Interviewer: The target is a minimal CRISPR polymerase domain-containing protein from the Terrabacteria group, possibly a single domain of it: MKKMYAFFDGDNIGSTIEILLTEGQIEKASNLSKNIQIALTEIEGFLKSKKGIEIIILGGDDILISYSSLEKEEALLEDVKSRFLKRTGNTMSCGVSENLSEAIWNLHLAKLYGKNMIKGIK

The starting binder is a nanobody: QVQLQESGGGLVQAGGSLRLSCAVSGITLGKSKTYWYRQAPGKQRELVAIILRSEQIFYADSAKGRFTISRDNTKNTVYLQMDNLKPEDTAVYYCNAAYDGMFYWGQGTQVTVSS

Structure prediction before any mutation:
């Protein structure tokens, strides 16, 4: 069985916070930071409820997981994105591959191709 | 205008140590994800280590326990301390930064580990 990697990164988090702070919306910036932490906690619980997923990185707006096989792989990965969006109002991009370096490259392509997408699913 | 410049490579005997540096200009490393990669002759470029914006760190299996990534935000520089080097660590080492949806590479620094 081949080990797969999925690397998620929040879209526009830094620029969203910067805009809010520049506009004097300090409470909204603080609430976004709190909501990111809540989103990651909820996503952690969701991922841990699934068999065969290893959480390698979970922090800030970054998530890295590995798995050998998943039923409905794309639907699960989209569910992670949806949970983050619902809590934070920001989307995520994701790169997938059996090779970690290639998963990171696919994440970069997702960002270049318009964000809010998964690259590397067959 | 973004530049990443690696340094600190060279020839070292097996069991030795090297410290690589990646000096960065044009972007703020504290707002970047930074990676070390390496590429041996005839092989694909492979990940060595990651340091995230939050300062969380990941090491590839080949680097765990021997290599240490760190970041100095005041100098805008990322480091890779490599200890207990082995001949299979011989490669060109590249730093790479992801910032604002863009991906930036250094020119690389050669590391050669003699047996």
């Amino acid at each position: 069985m081949k080990k797969m990697y999925a690397f998620f990164d929040g879209d526009n988090i830094g620029s969203t916070i910067e805009i809010l702070l520049t506009e004097g919306q300090i409470e909204k910036a603080s609430n976004l930071s709190k909501n990111i932490q809540i989103a990651l906690t909820e996503i952690e619980g969701f991922l841990k409820s699934k068999k065969g997923i290893e959480i390698i990185i979970l922090g800030g707006d970054d998530i890295l997981i590995s798995y050998s096989s998943l039923e409905k792989e794309e639907a699960l990965l989209e569910d992670v994105k949806s949970r983050f969006l619902k809590r934070t109002g920001n989307t995520m991009s994701c790169g997938v591959s059996e090779n970690l370096s290639e998963a990171i490259w696919n994440l970069h392509l997702a960002k270049l191709y318009g964000k809010n997408m998964i690259k590397g699913i067959k | 205008q973004v530049q990443l410049q690696e340094s600190g490579g060279g020839l070292v005997q097996a069991g030795g140590s090297l410290r690589l540096s990646c000096a960065v200009s044009g972007i703020t490393l504290g707002k970047s994800k930074t990676y070390w990669y390496r590429q041996a002759p005839g092989k694909q470029r492979e990940l060595v280590a990651i340091i995230l914006r939050s300062e969380q760190i990941f090491y590839a299996d080949s680097a765990k326990g021997r290599f240490t990534i760190s970041r100095d935000n005041t100098k805008n520089t990322v480091y890779l301390q490599m200890d207990n080097l082995k001949p299979e660590d011989t490669a060109v080492y590249y730093c790479n930064a992801a910032y604002d949806g863009m991906f930036y590479w250094g020119q690389g620094t050669q590391v050669t580990v003699s047996s």

How does it sit?

Designer: All structures and outcomes here are model predictions, and experiments could disagree. Numbering is sequential along each chain, not by an antibody scheme.

The binder's Lys33, in CDR1, forms salt bridges with target Asp9 and Asp62, while Arg53, in CDR2, pairs with both and with Asp61. Also in CDR2, Leu52 rests against target Ile57 and Asp62, and Phe58 against Ile56 and Leu100. Along a target helix, binder Tyr35 meets Ile104, Tyr37 meets Ser101, and Leu47 touches Leu100 and Ile104, with a backbone hydrogen bond to Ser101. Phe103, in CDR3, covers target Ile104, Trp105 and His108.

Interviewer: Is Q56A tolerated without loss of affinity?

Designer: Yes, predicted affinity is about unchanged. This CDR2 glutamine only grazes target residues Ile57 to Gly60, and alanine still grazes Ile57, so there seems little to lose. The start remains the working design.

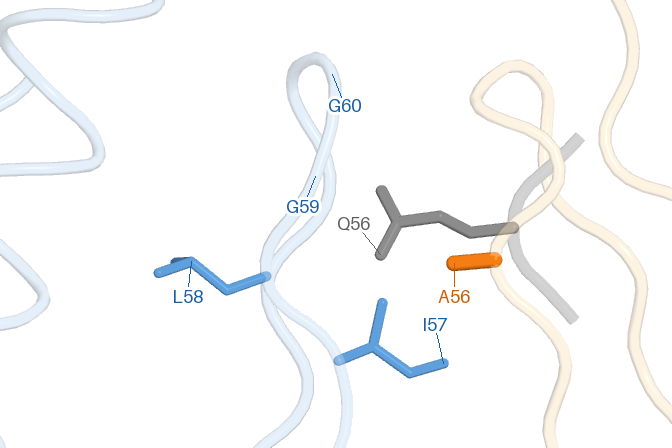
Q56A beside target Ile57 to Gly60, with the old side chain gray, the new one orange and target residues blue. Each close-up shows one of several predicted models, with close polar atoms joined by dashes; the text follows the consensus of the predictions, so the two can differ.

Interviewer: Do L52W and Q56M together damage the interface?

Designer: Yes, predicted binding suffers, and both are dropped. The variant has no reliable pose. Tryptophan may be too large where leucine meets target Ile57 and Asp62, but methionine could share the blame.

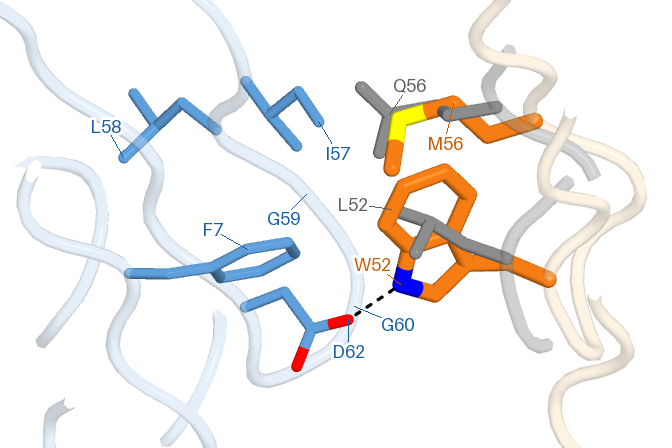
L52W and Q56M near target Phe7, Ile57 and Asp62.

Interviewer: Tell me if Q56S compromises binding.

Designer: No, modelled binding is intact. Like alanine, serine retains only a faint touch on target Ile57. The working design stays as it is.

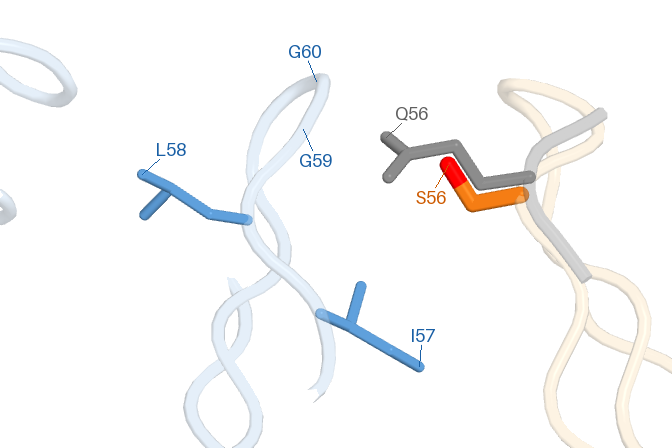
Q56S near target Ile57 to Gly60.

Interviewer: Is the F58W variant expected to keep, gain or lose binding?

Designer: It is expected to gain, and becomes the working design. Tryptophan stays against target Leu100 but leaves Ile56, and binder Leu47 loses its hydrogen bond to Ser101. The broader ring may suit this hydrophobic patch, though the contacts alone don't explain the gain.

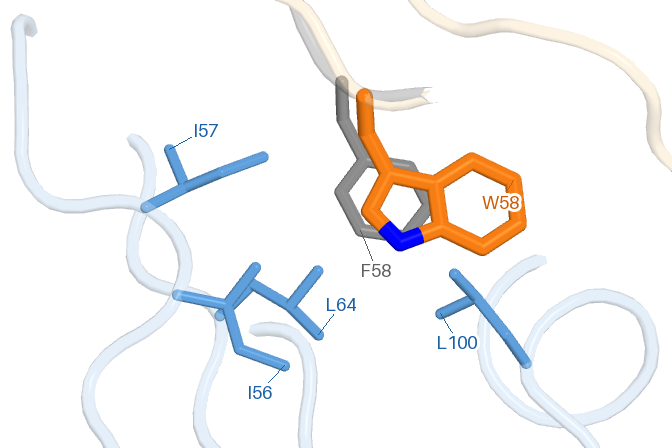
F58W near target Ile56, Ile57, Leu64 and Leu100.

Interviewer: In the model, does F103G tighten or loosen the complex?

Designer: It loosens the modelled complex, so phenylalanine stays. Glycine gives up the contacts with target Ile104, Trp105 and His108, and may also make CDR3 floppier.

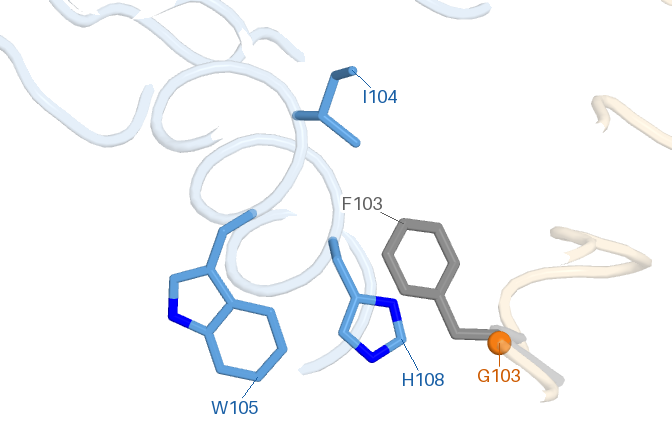
F103G near target Ile104, Trp105 and His108.

Interviewer: Does a variant with T34M, Q56S and I57L gain or lose affinity?

Designer: It gains predicted affinity, and all three changes carry forward. Binder positions 34 and 57 make no lasting target contact before or after. Ser56 now settles against the target's Ile57, and binder Leu52 also reaches Phe7. Since Q56S alone was neutral earlier, the other changes may help by adjusting the loops, but neither is isolated.

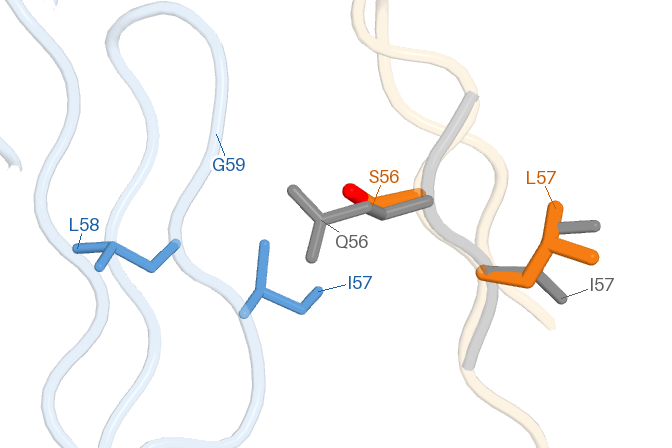
Q56S and I57L near target Ile57, Leu58 and Gly59.

Interviewer: Are L52F and G101N tolerated together?

Designer: Yes, with computed affinity much the same, so neither is adopted. Phenylalanine keeps leucine's target partners, Phe7, Ile57 and Asp62. In CDR3, asparagine leans on target Lys111, which glycine only skims. Binder Asp100 gains a salt bridge to Lys115 and binder Lys33 reaches Phe7, yet the extra contacts bring no clear benefit.

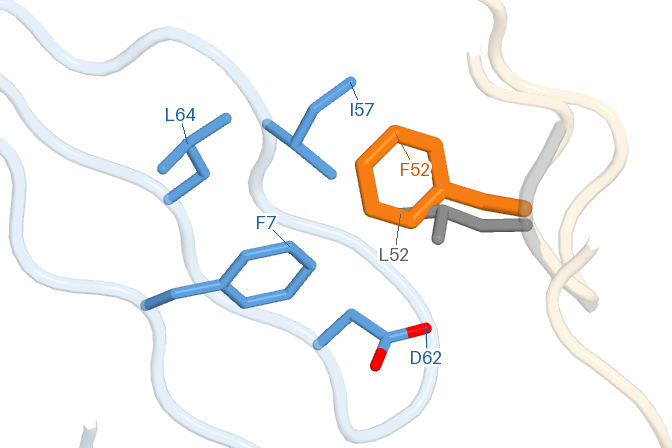
L52F near target Phe7, Ile57, Asp62 and Leu64.

Interviewer: Can you tell me whether S56G damages the interface?

Designer: No, binding is predicted to hold. Contact with target Ile57 fades while binder Lys33 picks up Phe7, suggesting the serine side chain is dispensable. With nothing gained, Ser56 stays.

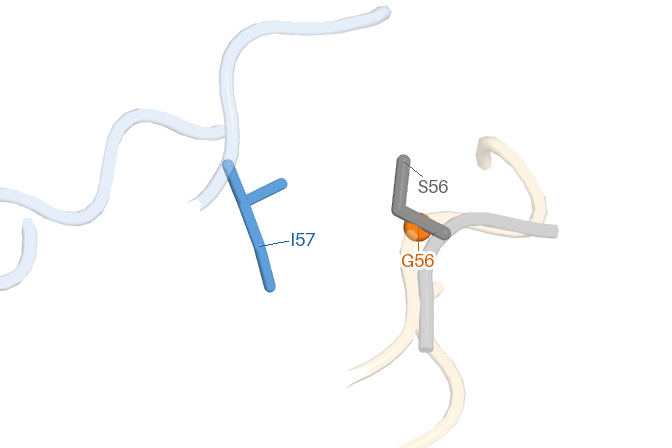
S56G near target Ile57.

Interviewer: Tell me if L52Y with R53K compromises binding.

Designer: Yes, predicted binding falls sharply, and both are rejected. No dependable pose emerges. Lysine keeps the charge but may not span target Asp9, Asp61 and Asp62 as arginine's broad guanidinium does. Tyrosine also brings a hydroxyl toward hydrophobic Phe7 and Ile57, so either change could be responsible.

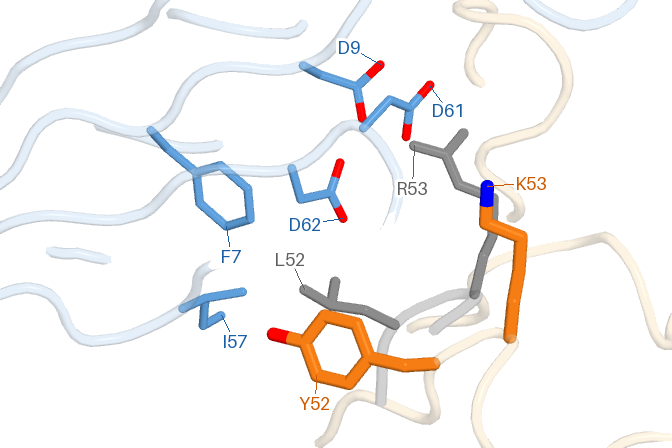
L52Y and R53K near target Phe7, Asp9, Ile57, Asp61 and Asp62.

Interviewer: Should S56R with F103K keep, gain or lose binding?

Designer: It is expected to lose a great deal, and is discarded. Arg56 lies along target Ile57 to Gly59 and hydrogen-bonds to the Leu58 backbone. Lys103 keeps target Trp105 and His108 but loses Ile104. Partly burying positive charges without acidic partners may be the cost, though the two changes can't be separated.

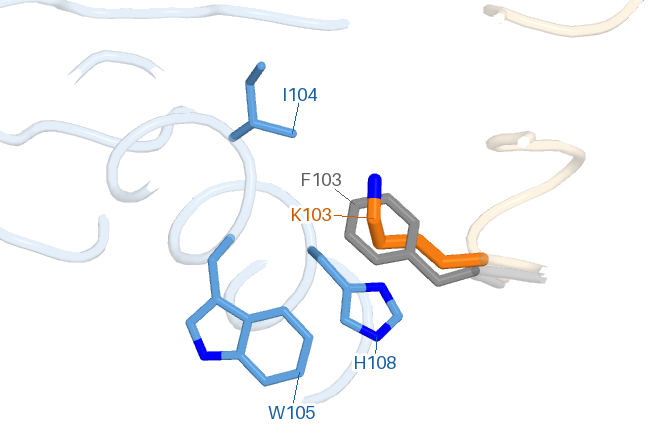
F103K near target Ile104, Trp105 and His108.

Interviewer: Do Y35D, R53E and S56D together tighten or loosen the complex?

Designer: They greatly loosen the modelled complex, and none is kept. The pose is uncertain, but glutamate would plausibly repel the target aspartates that Arg53 pairs with. The new aspartates also put charge where the binder meets target Ile104 and Ile57.

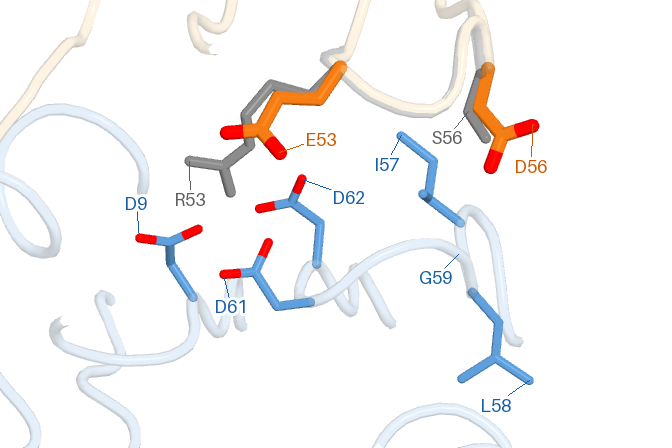
R53E and S56D, laid onto the earlier design's pose, near target Asp9, Ile57, Asp61 and Asp62.

Interviewer: Does the I50W variant gain or lose affinity?

Designer: Predicted affinity drops steeply, so isoleucine stays. This CDR2 residue only brushes target Phe7, Leu100 and Ile104, but light contact needn't mean room for tryptophan. Crowding is a guess, since the variant can't be placed reliably.

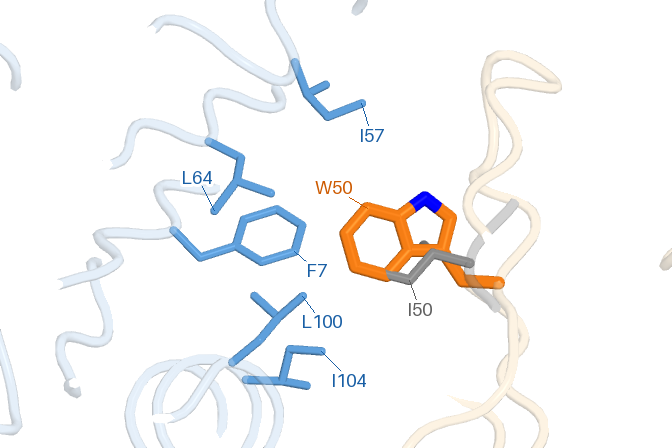
I50W near target Phe7, Leu100 and Ile104.

Interviewer: Is K33S with S56A tolerated?

Designer: No, much of the predicted affinity is lost, and the pair is dropped. Serine abandons the salt bridges to target Asp9 and Asp62, and binder Arg53 loses Asp62 too. Ala56 merely skims target Ile57. Small residues at 56 are otherwise tolerated, so losing lysine is the likelier cause.

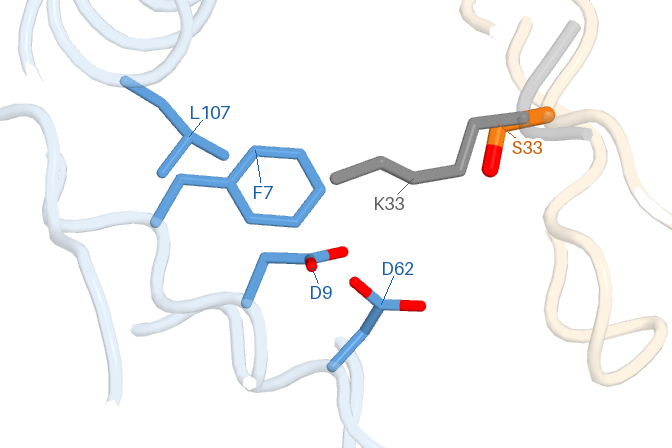
K33S near target Phe7, Asp9, Asp62 and Leu107.

Interviewer: Would G101A with F103T damage the interface?

Designer: No, binding is predicted to benefit, and both join the working design. Alanine rests on target Lys111, where glycine only hovers, and binder Asp100 gains a salt bridge to Lys115. Threonine keeps target His108 while giving up Ile104 and Trp105. CDR3 may seat better overall, but neither change earns the credit alone.

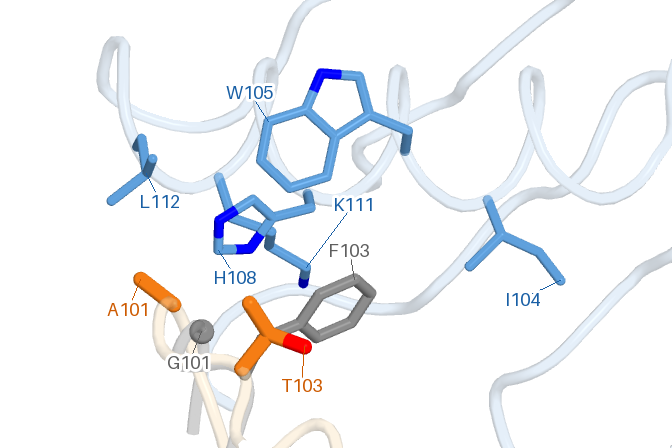
G101A and F103T near target Ile104, Trp105, His108, Lys111 and Leu112.

Interviewer: Tell me if D100N compromises binding.

Designer: Yes, modelled binding weakens, so aspartate stays. Asparagine is similar in size but neutral. The bridge to target Lys115 disappears, as does binder Ala101's contact with Lys111, suggesting that the charge helps anchor the loop.

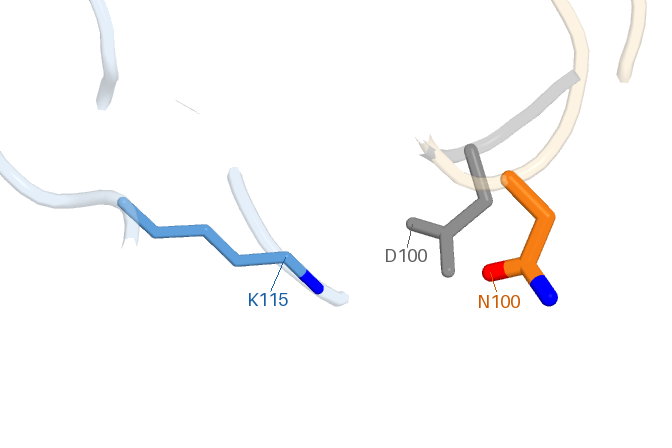
D100N near target Lys115.

Interviewer: Is T103G expected to keep, gain or lose binding?

Designer: A loss is expected, so threonine stays. Its contact with target His108 dwindles to a graze. Again, glycine may offer too little surface or too much flexibility here.

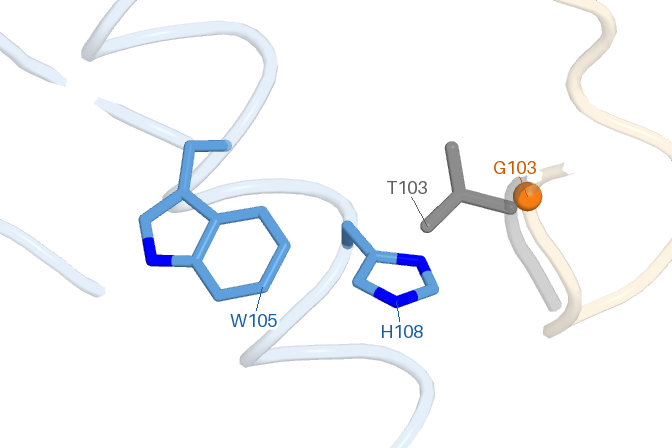
T103G near target Trp105 and His108.

Interviewer: Does S32L tighten or loosen the complex?

Designer: It tightens the modelled complex and is carried forward. Neither residue at this CDR1 position touches the target consistently, and binder Leu47 loses contact with Ile104, so the contacts leave the gain unexplained.

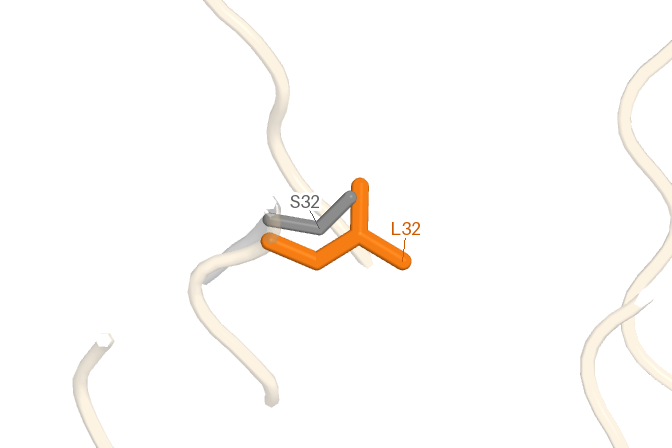
S32L, with no target residue close enough to draw.

Interviewer: Does the S56A variant gain or lose affinity?

Designer: Neither; computed affinity is about level, and serine stays. In this working design it only brushes target Ile57 and Gly59, and alanine still brushes Ile57, so the hydroxyl appears to add little.

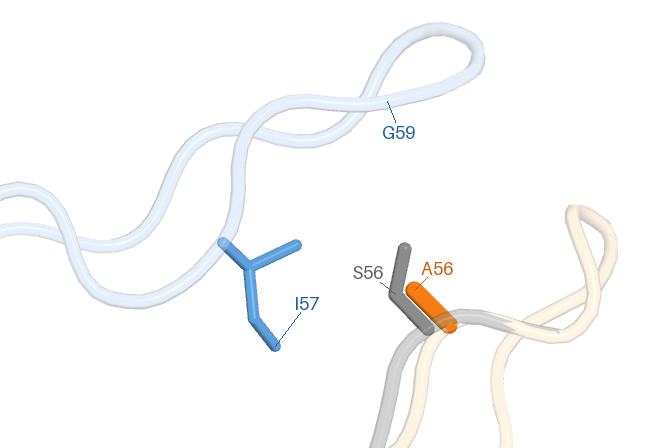
S56A near target Ile57 and Gly59.

Interviewer: Is L52A tolerated without loss of affinity?

Designer: Yes, predicted affinity holds, though the change isn't adopted. Alanine keeps target Ile57 but loses Phe7 and Asp62. Other binder residues may compensate, as Lys33 reaches target Phe7, Leu47 regains Ile104 and Trp58 meets Ile56.

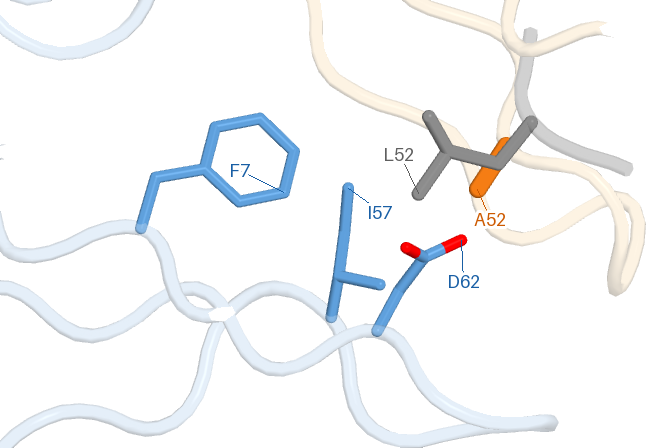
L52A near target Phe7, Ile57 and Asp62.

Interviewer: Which design is best overall?

Designer: The one carrying S32L, T34M, Q56S, I57L, F58W, G101A and F103T. It is predicted to bind far better than the start, with a confidently modelled interface.

Its sequence is: QVQLQESGGGLVQAGGSLRLSCAVSGITLGKLKMYWYRQAPGKQRELVAIILRSESLWYADSAKGRFTISRDNTKNTVYLQMDNLKPEDTAVYYCNAAYDAMTYWGQGTQVTVSS

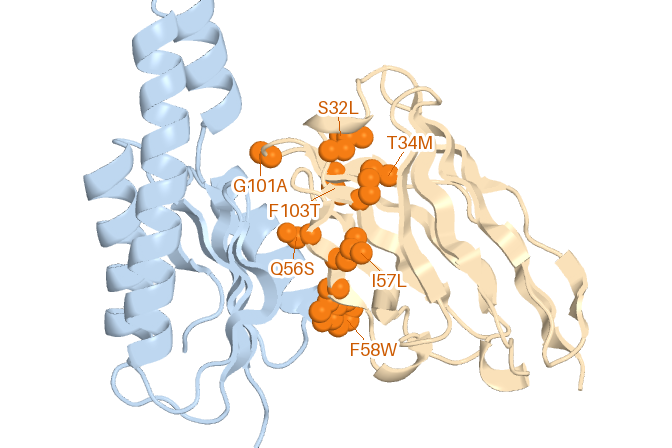
The final complex, with the target pale blue, the binder pale orange and side chains that differ from the start as orange spheres.

Interviewer: What does this target want from a binder?

Designer: The predictions favor Lys33 and Arg53 facing the target's acidic cluster of Asp9, Asp61 and Asp62, and a negative Asp100 facing its Lys115. They favor hydrophobic cover, with binder Trp58 and Leu47 on Leu100 and binder Tyr35 on Ile104, plus the compact pair Ala101 and Thr103 against target Lys111 and His108. Leu32 helps without direct contact, and Met34 with Leu57 may too.

Binder position 52 accepts leucine, alanine or, in one paired change, phenylalanine, and 56 accepts glutamine or small residues. The predictions disfavor tryptophan at 50, glycine at 103 and removing the charge at 100. On the less direct evidence of combined changes, they also disfavor replacing Lys33 or Arg53, or adding charges against the target's hydrophobic surface.